# Side-chain changes in a minibinder against a Brevibacillus MPN domain-containing protein

Target, an MPN domain-containing protein from Brevibacillus: MTRTVWDEIIRDSLEKRPNETCGLLSGRNGSAQTVWRMENTLKSPVAFAMDPKQIQHVFHEMALRGEHLVGIYHSHPTAPPIPSPEDIAYCRYPEVAYLIVSLASPQPVLGCFRIEGSFARMYPYTVRN

Starting design, a 92-residue minibinder: PTKVEEHLESAEEAMEVIDESRLTDEERRLARRLRDLLERVVREATLDDVREAEEVASEAYDRAIESKADLPIVWAFKLLRIYFRKVSNELQ

Co-folded model of the target and the binder:
């Protein structure tokens, strides 16, 4: 992912405190290039959900840009950057990256995972300028 | 509007996203059953009907994940499960 994408995910997460932030990432060749900030319809500090109509709109916009869904992100305002059992249960879309921004520490920490069956597997990511 | 009414309005909005032509036969059956339950719950929310609606939405979500349904449809079933859970919590 680019530095711009990284910074935007972090900024979105900080702006939405104390609620969980969520969003979608799109790009080409599996590289995240565009951040789509989404409304957390639950407005909760411990859970998130996205509006399906907004998702449909964003998918249309991704296609117009020649991009594909490559990731889903959400924030943990007070929890570590590790998917909870609930995150794993709800986020079983196996072909996208799951990014979790933890704001529990003074410095935000981003974890990247894939959900494989009932497990979350940590994956390395790179930030490119 | 009450919290129950707000959650049911949100459930109705999520249901509108579910295009039956994009579903497997099993998912379509579950979606139709879920529509019937939602209509009944909107008219008169009983704990039994709301709990059944949550169970049906949960099954539809699992099937949609397995079939790799369109992401908006997967999230629609997820939200339906969540909103029915919230309604049942209000009715307890």
């Amino acid at each position: 992912m680019t530095r711009t994408v990284w910074d935007e995910i972090i900024r979105d997460s900080l702006e939405k405190r104390p609620n969980e932030t969520c969003g979608l990432l799109s790009g080409r060749n599996g590289s995240a290039q565009t951040v789509w900030r989404m409304e957390n319809t639950l407005k909760s500090p411990v859970a998130f959900a996205m509006d399906p109509k907004q998702i449909q709109h964003v998918f249309h916009e991704m296609a117009l840009r020649g991009e594909h869904l490559v990731g889903i992100y959400h924030s943990h305002p007070t929890a570590p950057p590790i998917p909870s059992p609930e995150d794993i249960a709800y986020c079983r879309y196996p072909e996208v990256a799951y990014l979790i921004v933890s704001l529990a520490s003074p410095q935000p920490v981003l974890g990247c995972f894939r959900i494989e069956g009932s497990f979350a597997r940590m994956y390395p990511y790179t930030v490119r300028n | 509007p009450t919290k129950v009414e707000e959650h049911l309005e949100s459930a109705e909005e999520a249901m509108e996203v579910i295009d039956e032509s994009r579903l497997t036969d099993e998912e379509r059956r579950l979606a139709r059953r879920l529509r019937d339950l939602l209509e009944r719950v909107v008219r008169e929310a009983t704990l039994d009907d709301v709990r059944e609606a949550e169970e049906v939405a949960s099954e539809a979500y699992d099937r949609a994940i397995e079939s790799k349904a369109d992401l908006p449809i997967v999230w629609a079933f997820k939200l339906l499960r969540i909103y029915f859970r919230k309604v049942s919590n209000e009715l307890q």

The site combined a hydrophobic helical face of the target (P52, I55, F59), charged and polar neighbours (K53, Q56), a loop including L42, F48, A49 and M50, and the stretch from Y90 to P94. Binder helix 4 lay across it, flanked by helices 1 and 3. All structures and binding effects here were computed, and none was measured. Each candidate was compared with the baseline, the best design up to that point, initially the starting design.

## V17S and L71P

The candidate with V17S and L71P was predicted to bind worse, and had no reliable pose. Binder V17 had rested against target P52, K53 and Q56, and binder L71 against target I55, F59 and Y93. Serine offers less hydrophobic surface, while proline lacks leucine's reach, so either could have loosened the fit.

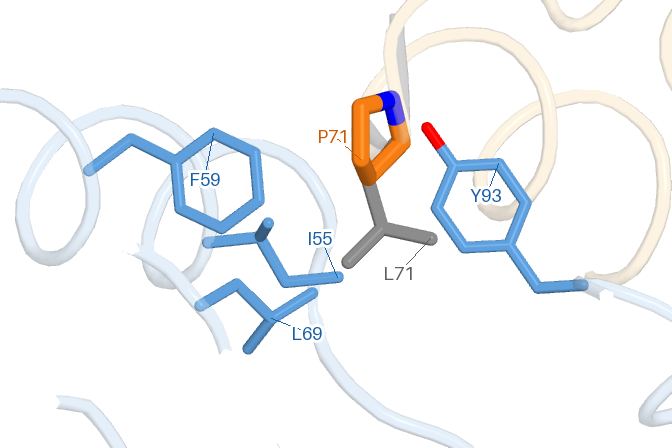
L71P laid onto the baseline pose near target I55, F59 and Y93, with the old side chain gray, the new one orange and target residues blue. These views use one predicted model apiece and draw its polar contacts as dashes; the text counts only contacts that most of the models share.

## I65L, K68Q, Y83F and K86P

Combining I65L, K68Q, Y83F and K86P made binding less likely, by the model, and left the placement uncertain. Binder I65 and K68 had met target R92 and P94 respectively, whereas binder Y83 and K86 only grazed the target. Proline inside helix 4 may have disturbed its backbone, though the changes were not separated.

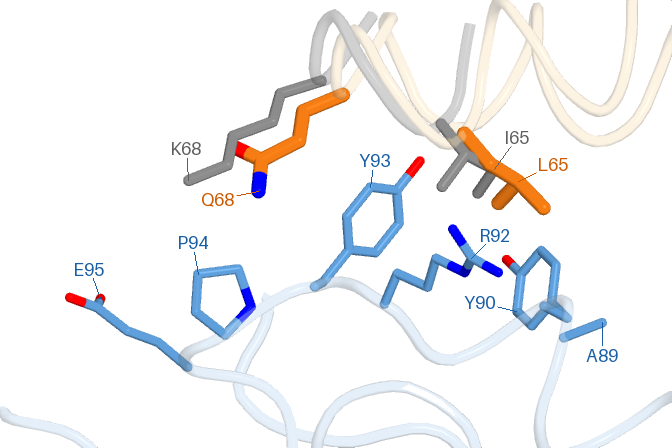
I65L and K68Q beside target R92 and P94.

## L71W and P72M

Predicted binding fell with L71W and P72M, and no dependable pose emerged. Both original residues, near the start of helix 4, had pressed on target I55 and F59. The replacements were hydrophobic too but larger, suggesting that shape mattered on this patch.

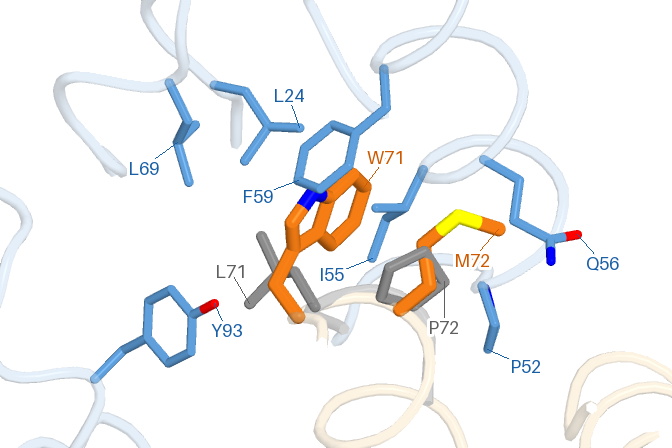
L71W and P72M laid onto the baseline pose near target I55, Q56 and F59.

## V17A, I65F, L79Q and R81M

By the model, V17A, I65F, L79Q and R81M together were less likely to bind, with no settled orientation. Alanine trimmed the side chain facing target P52, and glutamine put a polar group where leucine had covered target A49 and P52. Both plausibly cost packing, although the residues against target R92 and Y90 changed too.

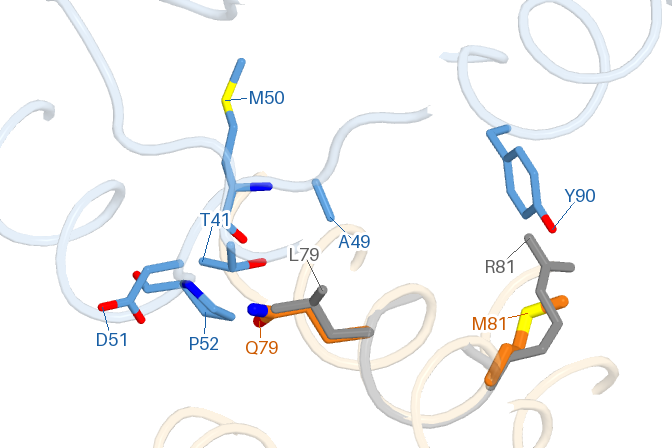
L79Q and R81M laid onto the baseline pose near target A49, P52 and Y90.

## E16Q, I65W, P72F and K78Y

A candidate carrying E16Q, I65W, P72F and K78Y was predicted to bind worse and could not be placed with confidence. Neutral glutamine could not reproduce the salt bridge from binder E16 to target K53. The new aromatic rings may also have crowded the interface, including the spot where binder P72 had met target I55, Q56 and F59.

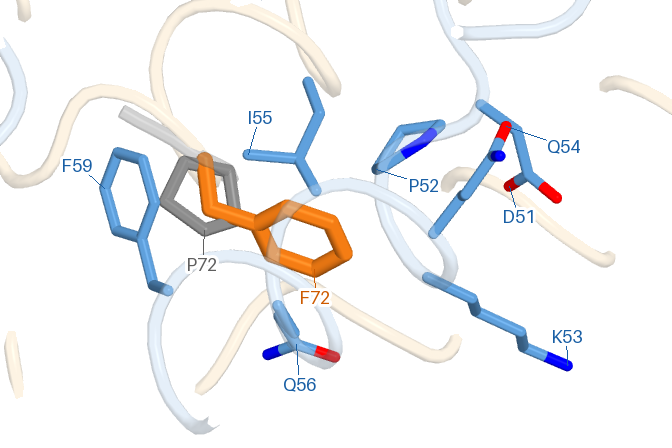
P72F laid onto the baseline pose near target I55, Q56 and F59.

## Y61K and W75R

Y61K with W75R lowered the modelled likelihood of binding, and the pose became unreliable. Binder Y61 had leaned on target Y90 and hydrogen-bonded to its backbone, while binder W75 had covered target F48, A49, M50 and I55. Flexible, charged side chains were probably poor substitutes for rings on these largely nonpolar surfaces.

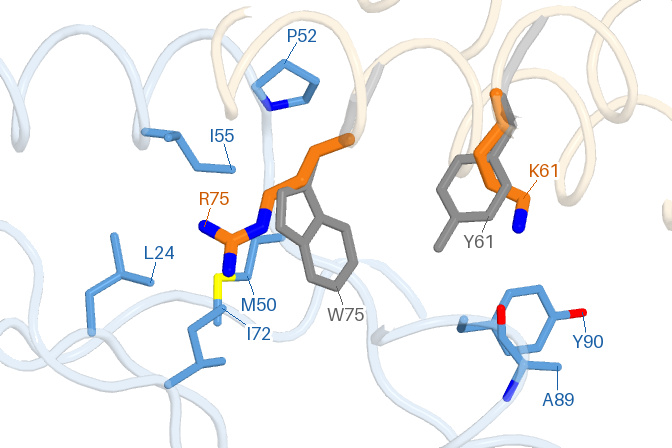
W75R and Y61K laid onto the baseline pose near target M50, I55 and Y90.

## V17N and W75R

Pairing V17N with W75R also gave worse predicted binding and no trustworthy pose. Binder Y61 was intact this time, so its loss was not required for a decline. That raised suspicion of arginine beside target M50 and I55, but polar asparagine facing target P52 remained another explanation.

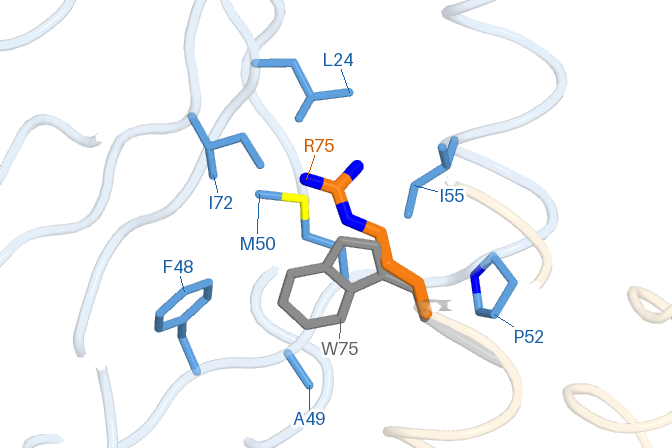
W75R laid onto the baseline pose near target F48, M50 and I55.

## V17W, D62Q, P72V and K78I

The model rated V17W, D62Q, P72V and K78I less likely to bind and found no convincing placement. Binder D62 and K78 had only brushed the target, but binder V17 and P72 had both sat against target Q56. Tryptophan may have been too large for that shared space.

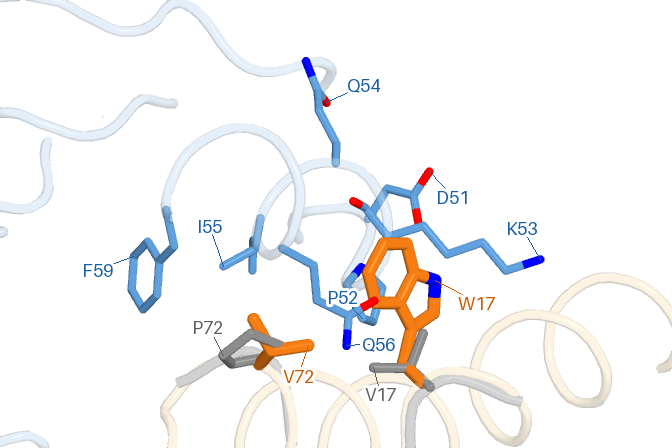
P72V and V17W laid onto the baseline pose near target P52, I55 and Q56.

## L79K and Y83K

With L79K and Y83K, the design was predicted to bind worse, its position unresolved. Binder Y83 had scarcely reached target T41, whereas binder L79 had covered target A49 and P52. Those nonpolar side chains could not compensate a lysine's charge, making position 79 the likelier cause.

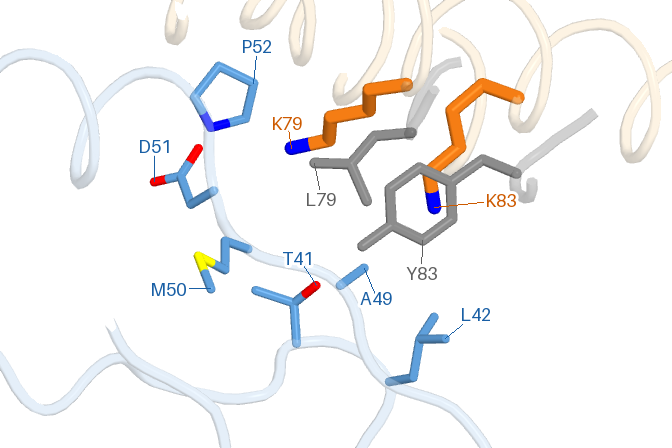
L79K and Y83K near target T41, A49 and P52.

## D62R and P72E

D62R and P72E left predicted binding about the same, so the starting design remained the baseline. Binder R62 made no lasting contact. Binder E72 kept target I55 and Q56, and traded target F59 for P52, presumably using the nonpolar part of its side chain. Proline was therefore not indispensable there.

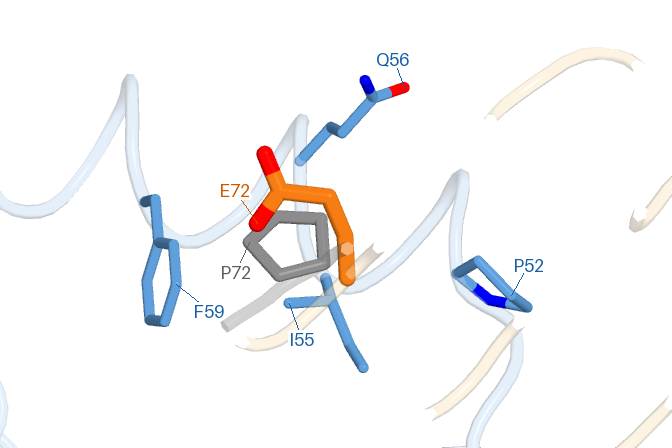
P72E among target P52, I55, Q56 and F59.

## K68R and W75Y

The candidate with K68R and W75Y was predicted to bind far better and became the baseline. Binder R68 retained lysine's contact with target P94 and added a hydrogen bond to the backbone of target R92. Binder Y75 still covered target A49, M50 and I55, but no longer F48.

Nearby, the backbone of binder A69 hydrogen-bonded to target Y93, and binder K78 to the backbone of target F48. Binder P72 gained target P52, while binder V17 lost target Q56. The smaller ring may have let the helix settle as arginine secured the preceding loop, but neither change was tested alone.

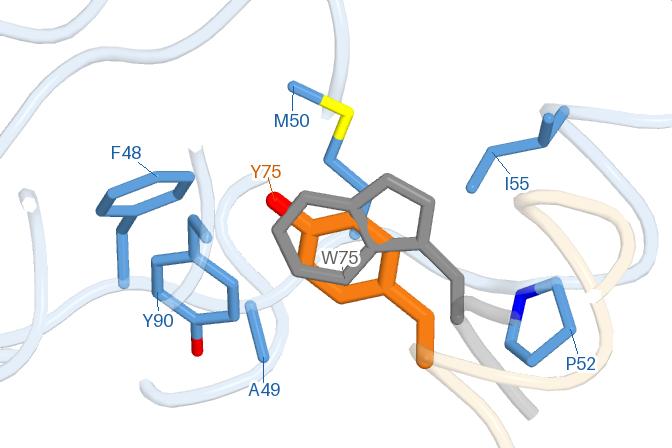
W75Y beside target F48, A49, M50 and I55.

## L79M and R81K

Adding L79M and R81K improved predicted binding further, and both were carried forward. Binder M79 kept target P52 and reached T41 in place of A49, perhaps because methionine is flexible while still hydrophobic. Binder R81 had by then only skimmed target E86, and lysine made no persistent contact. Binder V17 regained target Q56, and binder P72 let go of target P52.

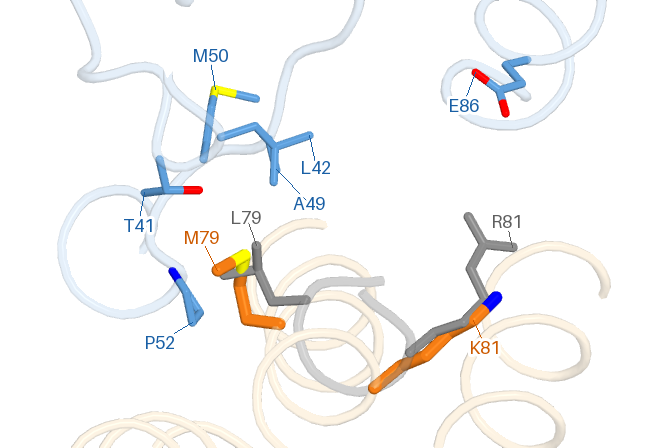
L79M and R81K with target T41, P52 and E86.

## E16R and I82F

Against this baseline, E16R and I82F were predicted to bind far worse. The salt bridge to target K53 disappeared, and binder R16, now of like charge, found no stable partner. Binder F82 still touched target L42. Minor packing shifts elsewhere went both ways, so charge reversal was the clearest suspect, though the larger ring may have contributed.

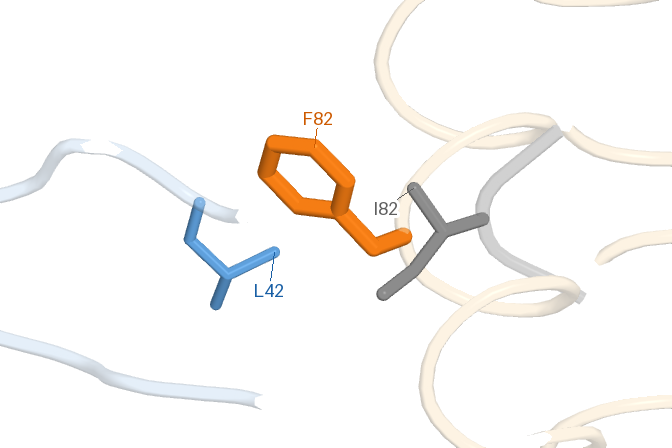
I82F beside target L42.

## E16W and A76W

E16W plus A76W was far less likely to bind, by the model, and yielded no credible pose. The acidic partner for target K53 was again removed. Binder A76 had fitted against target P52 with just a methyl group, so tryptophan probably lacked room.

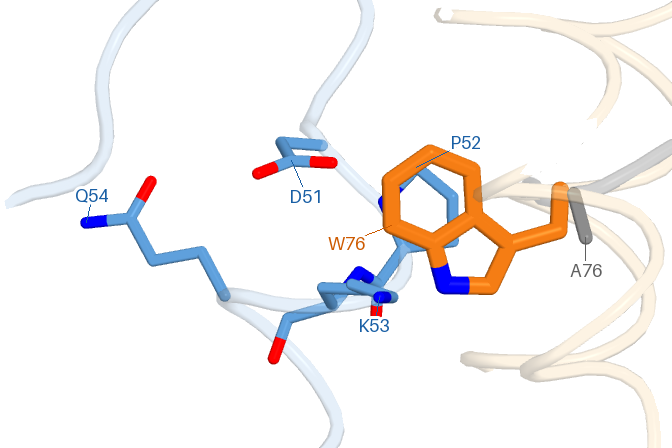
A76W laid onto the baseline pose near target P52 and K53.

## V17E and Y75R

Predicted binding dropped sharply with V17E and Y75R, and the binder adopted a different pose. Binder E17 held no regular contact, despite valine's former place beside target K53. Binder R75 left target A49, M50 and I55 for L42 and A47, and hydrogen-bonded to the backbone of target F48. That bond apparently could not repay the lost hydrophobic packing.

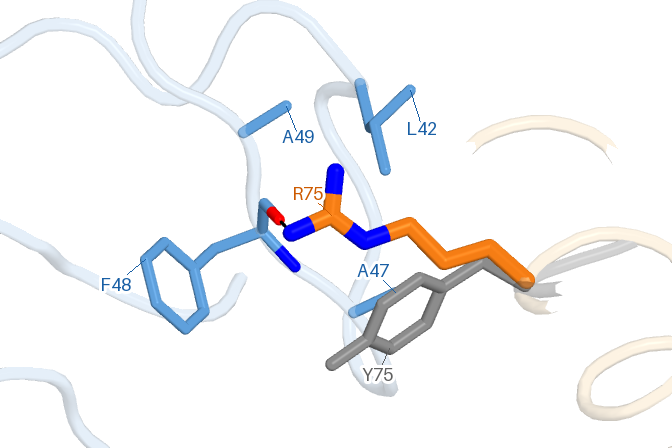
Y75R near target L42, A47 and F48, with the old binder laid onto the new pose.

## S21D, Y61W, D62E and I82V

Together, S21D, Y61W, D62E and I82V were predicted to bind better, and formed the new baseline. Binder W61 lay on target Y90 as tyrosine had, and binder V82 kept target L42. Positions 21 and 62 had no sustained contact before or after. A broader ring might have helped, but the unchanged contacts did not explain the gain.

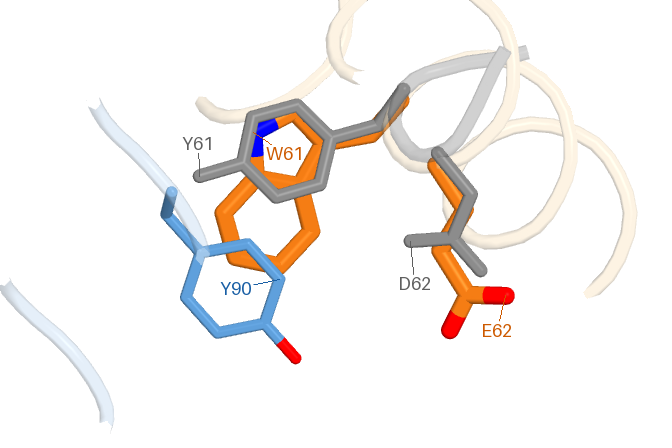
Y61W and D62E with target Y90.

## V17I, I65V, Y75D and M79F

V17I, I65V, Y75D and M79F made binding much less likely, by the model, with no secure pose. Aspartate was the most drastic change, replacing the ring over target A49, M50 and I55 with a short, charged group. The others reshaped hydrophobic side chains that had met target P52, Y90 and R92, and may have added to the loss.

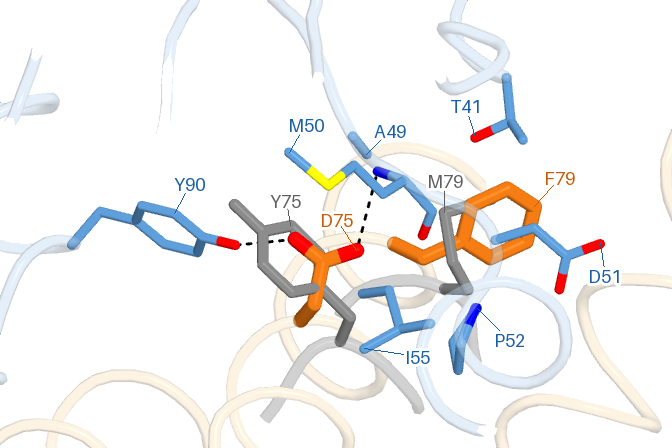
Y75D and M79F laid onto the baseline pose near target T41, M50, P52 and I55.

## E16K, V17I, L71V and K78M

The combination of E16K, V17I, L71V and K78M was predicted to bind far worse and lacked a reliable placement. Lysine set a positive charge opposite target K53, and methionine could not make a side-chain hydrogen bond like lysine's to target F48. Valine also shortened the residue that had spanned target I55, F59, I72 and Y93. Any of these, or the larger isoleucine, could have mattered.

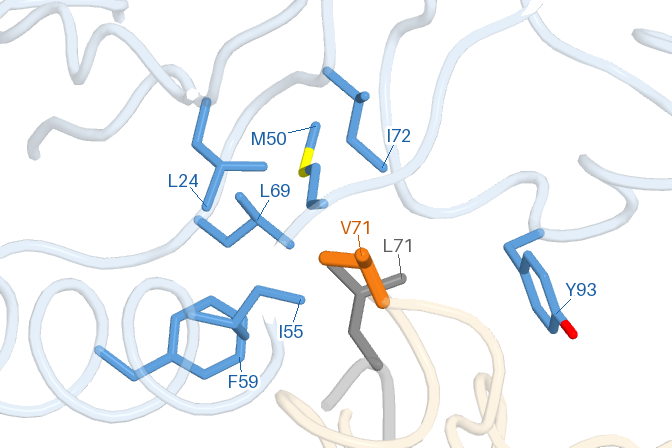
L71V laid onto the baseline pose near target I55, F59, I72 and Y93.

## The final design and what the target favors

The best design carried S21D, Y61W, D62E, K68R, W75Y, L79M, R81K and I82V. It was predicted to bind far better than the start, with a confidently modelled interface.

Final sequence: PTKVEEHLESAEEAMEVIDEDRLTDEERRLARRLRDLLERVVREATLDDVREAEEVASEAWERAIESRADLPIVYAFKMLKVYFRKVSNELQ

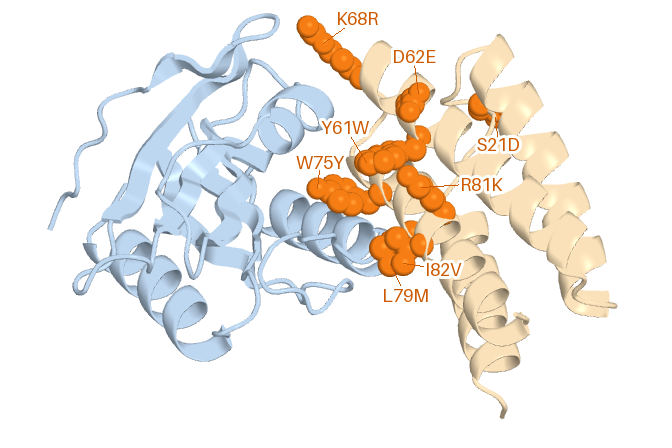
The final complex, with the target pale blue, the binder pale orange and side chains that differ from the start as orange spheres.

The predictions favored a closely fitted hydrophobic core on binder helix 4: leucine at 71 against target I55, F59 and Y93, tyrosine at 75 over target A49, M50 and I55, and alanine at 76 against target P52. At the edges they favored binder V17 and M79 near target P52, binder W61 and I65 on target Y90, and binder V82 on target L42.

Around that core, they favored specific polar partners: binder E16 for target K53, binder R68 and K78 for the backbones of target R92 and F48, and the backbone of binder A69 for target Y93. Binder positions 62 and 72 tolerated some variation.

Because changes always came in groups, each single preference remains an inference. With that limit, the predictions argued against removing the acid at binder position 16, putting charge at 75, placing polar residues at 17 or 79, and adding bulky rings at 71 or 76.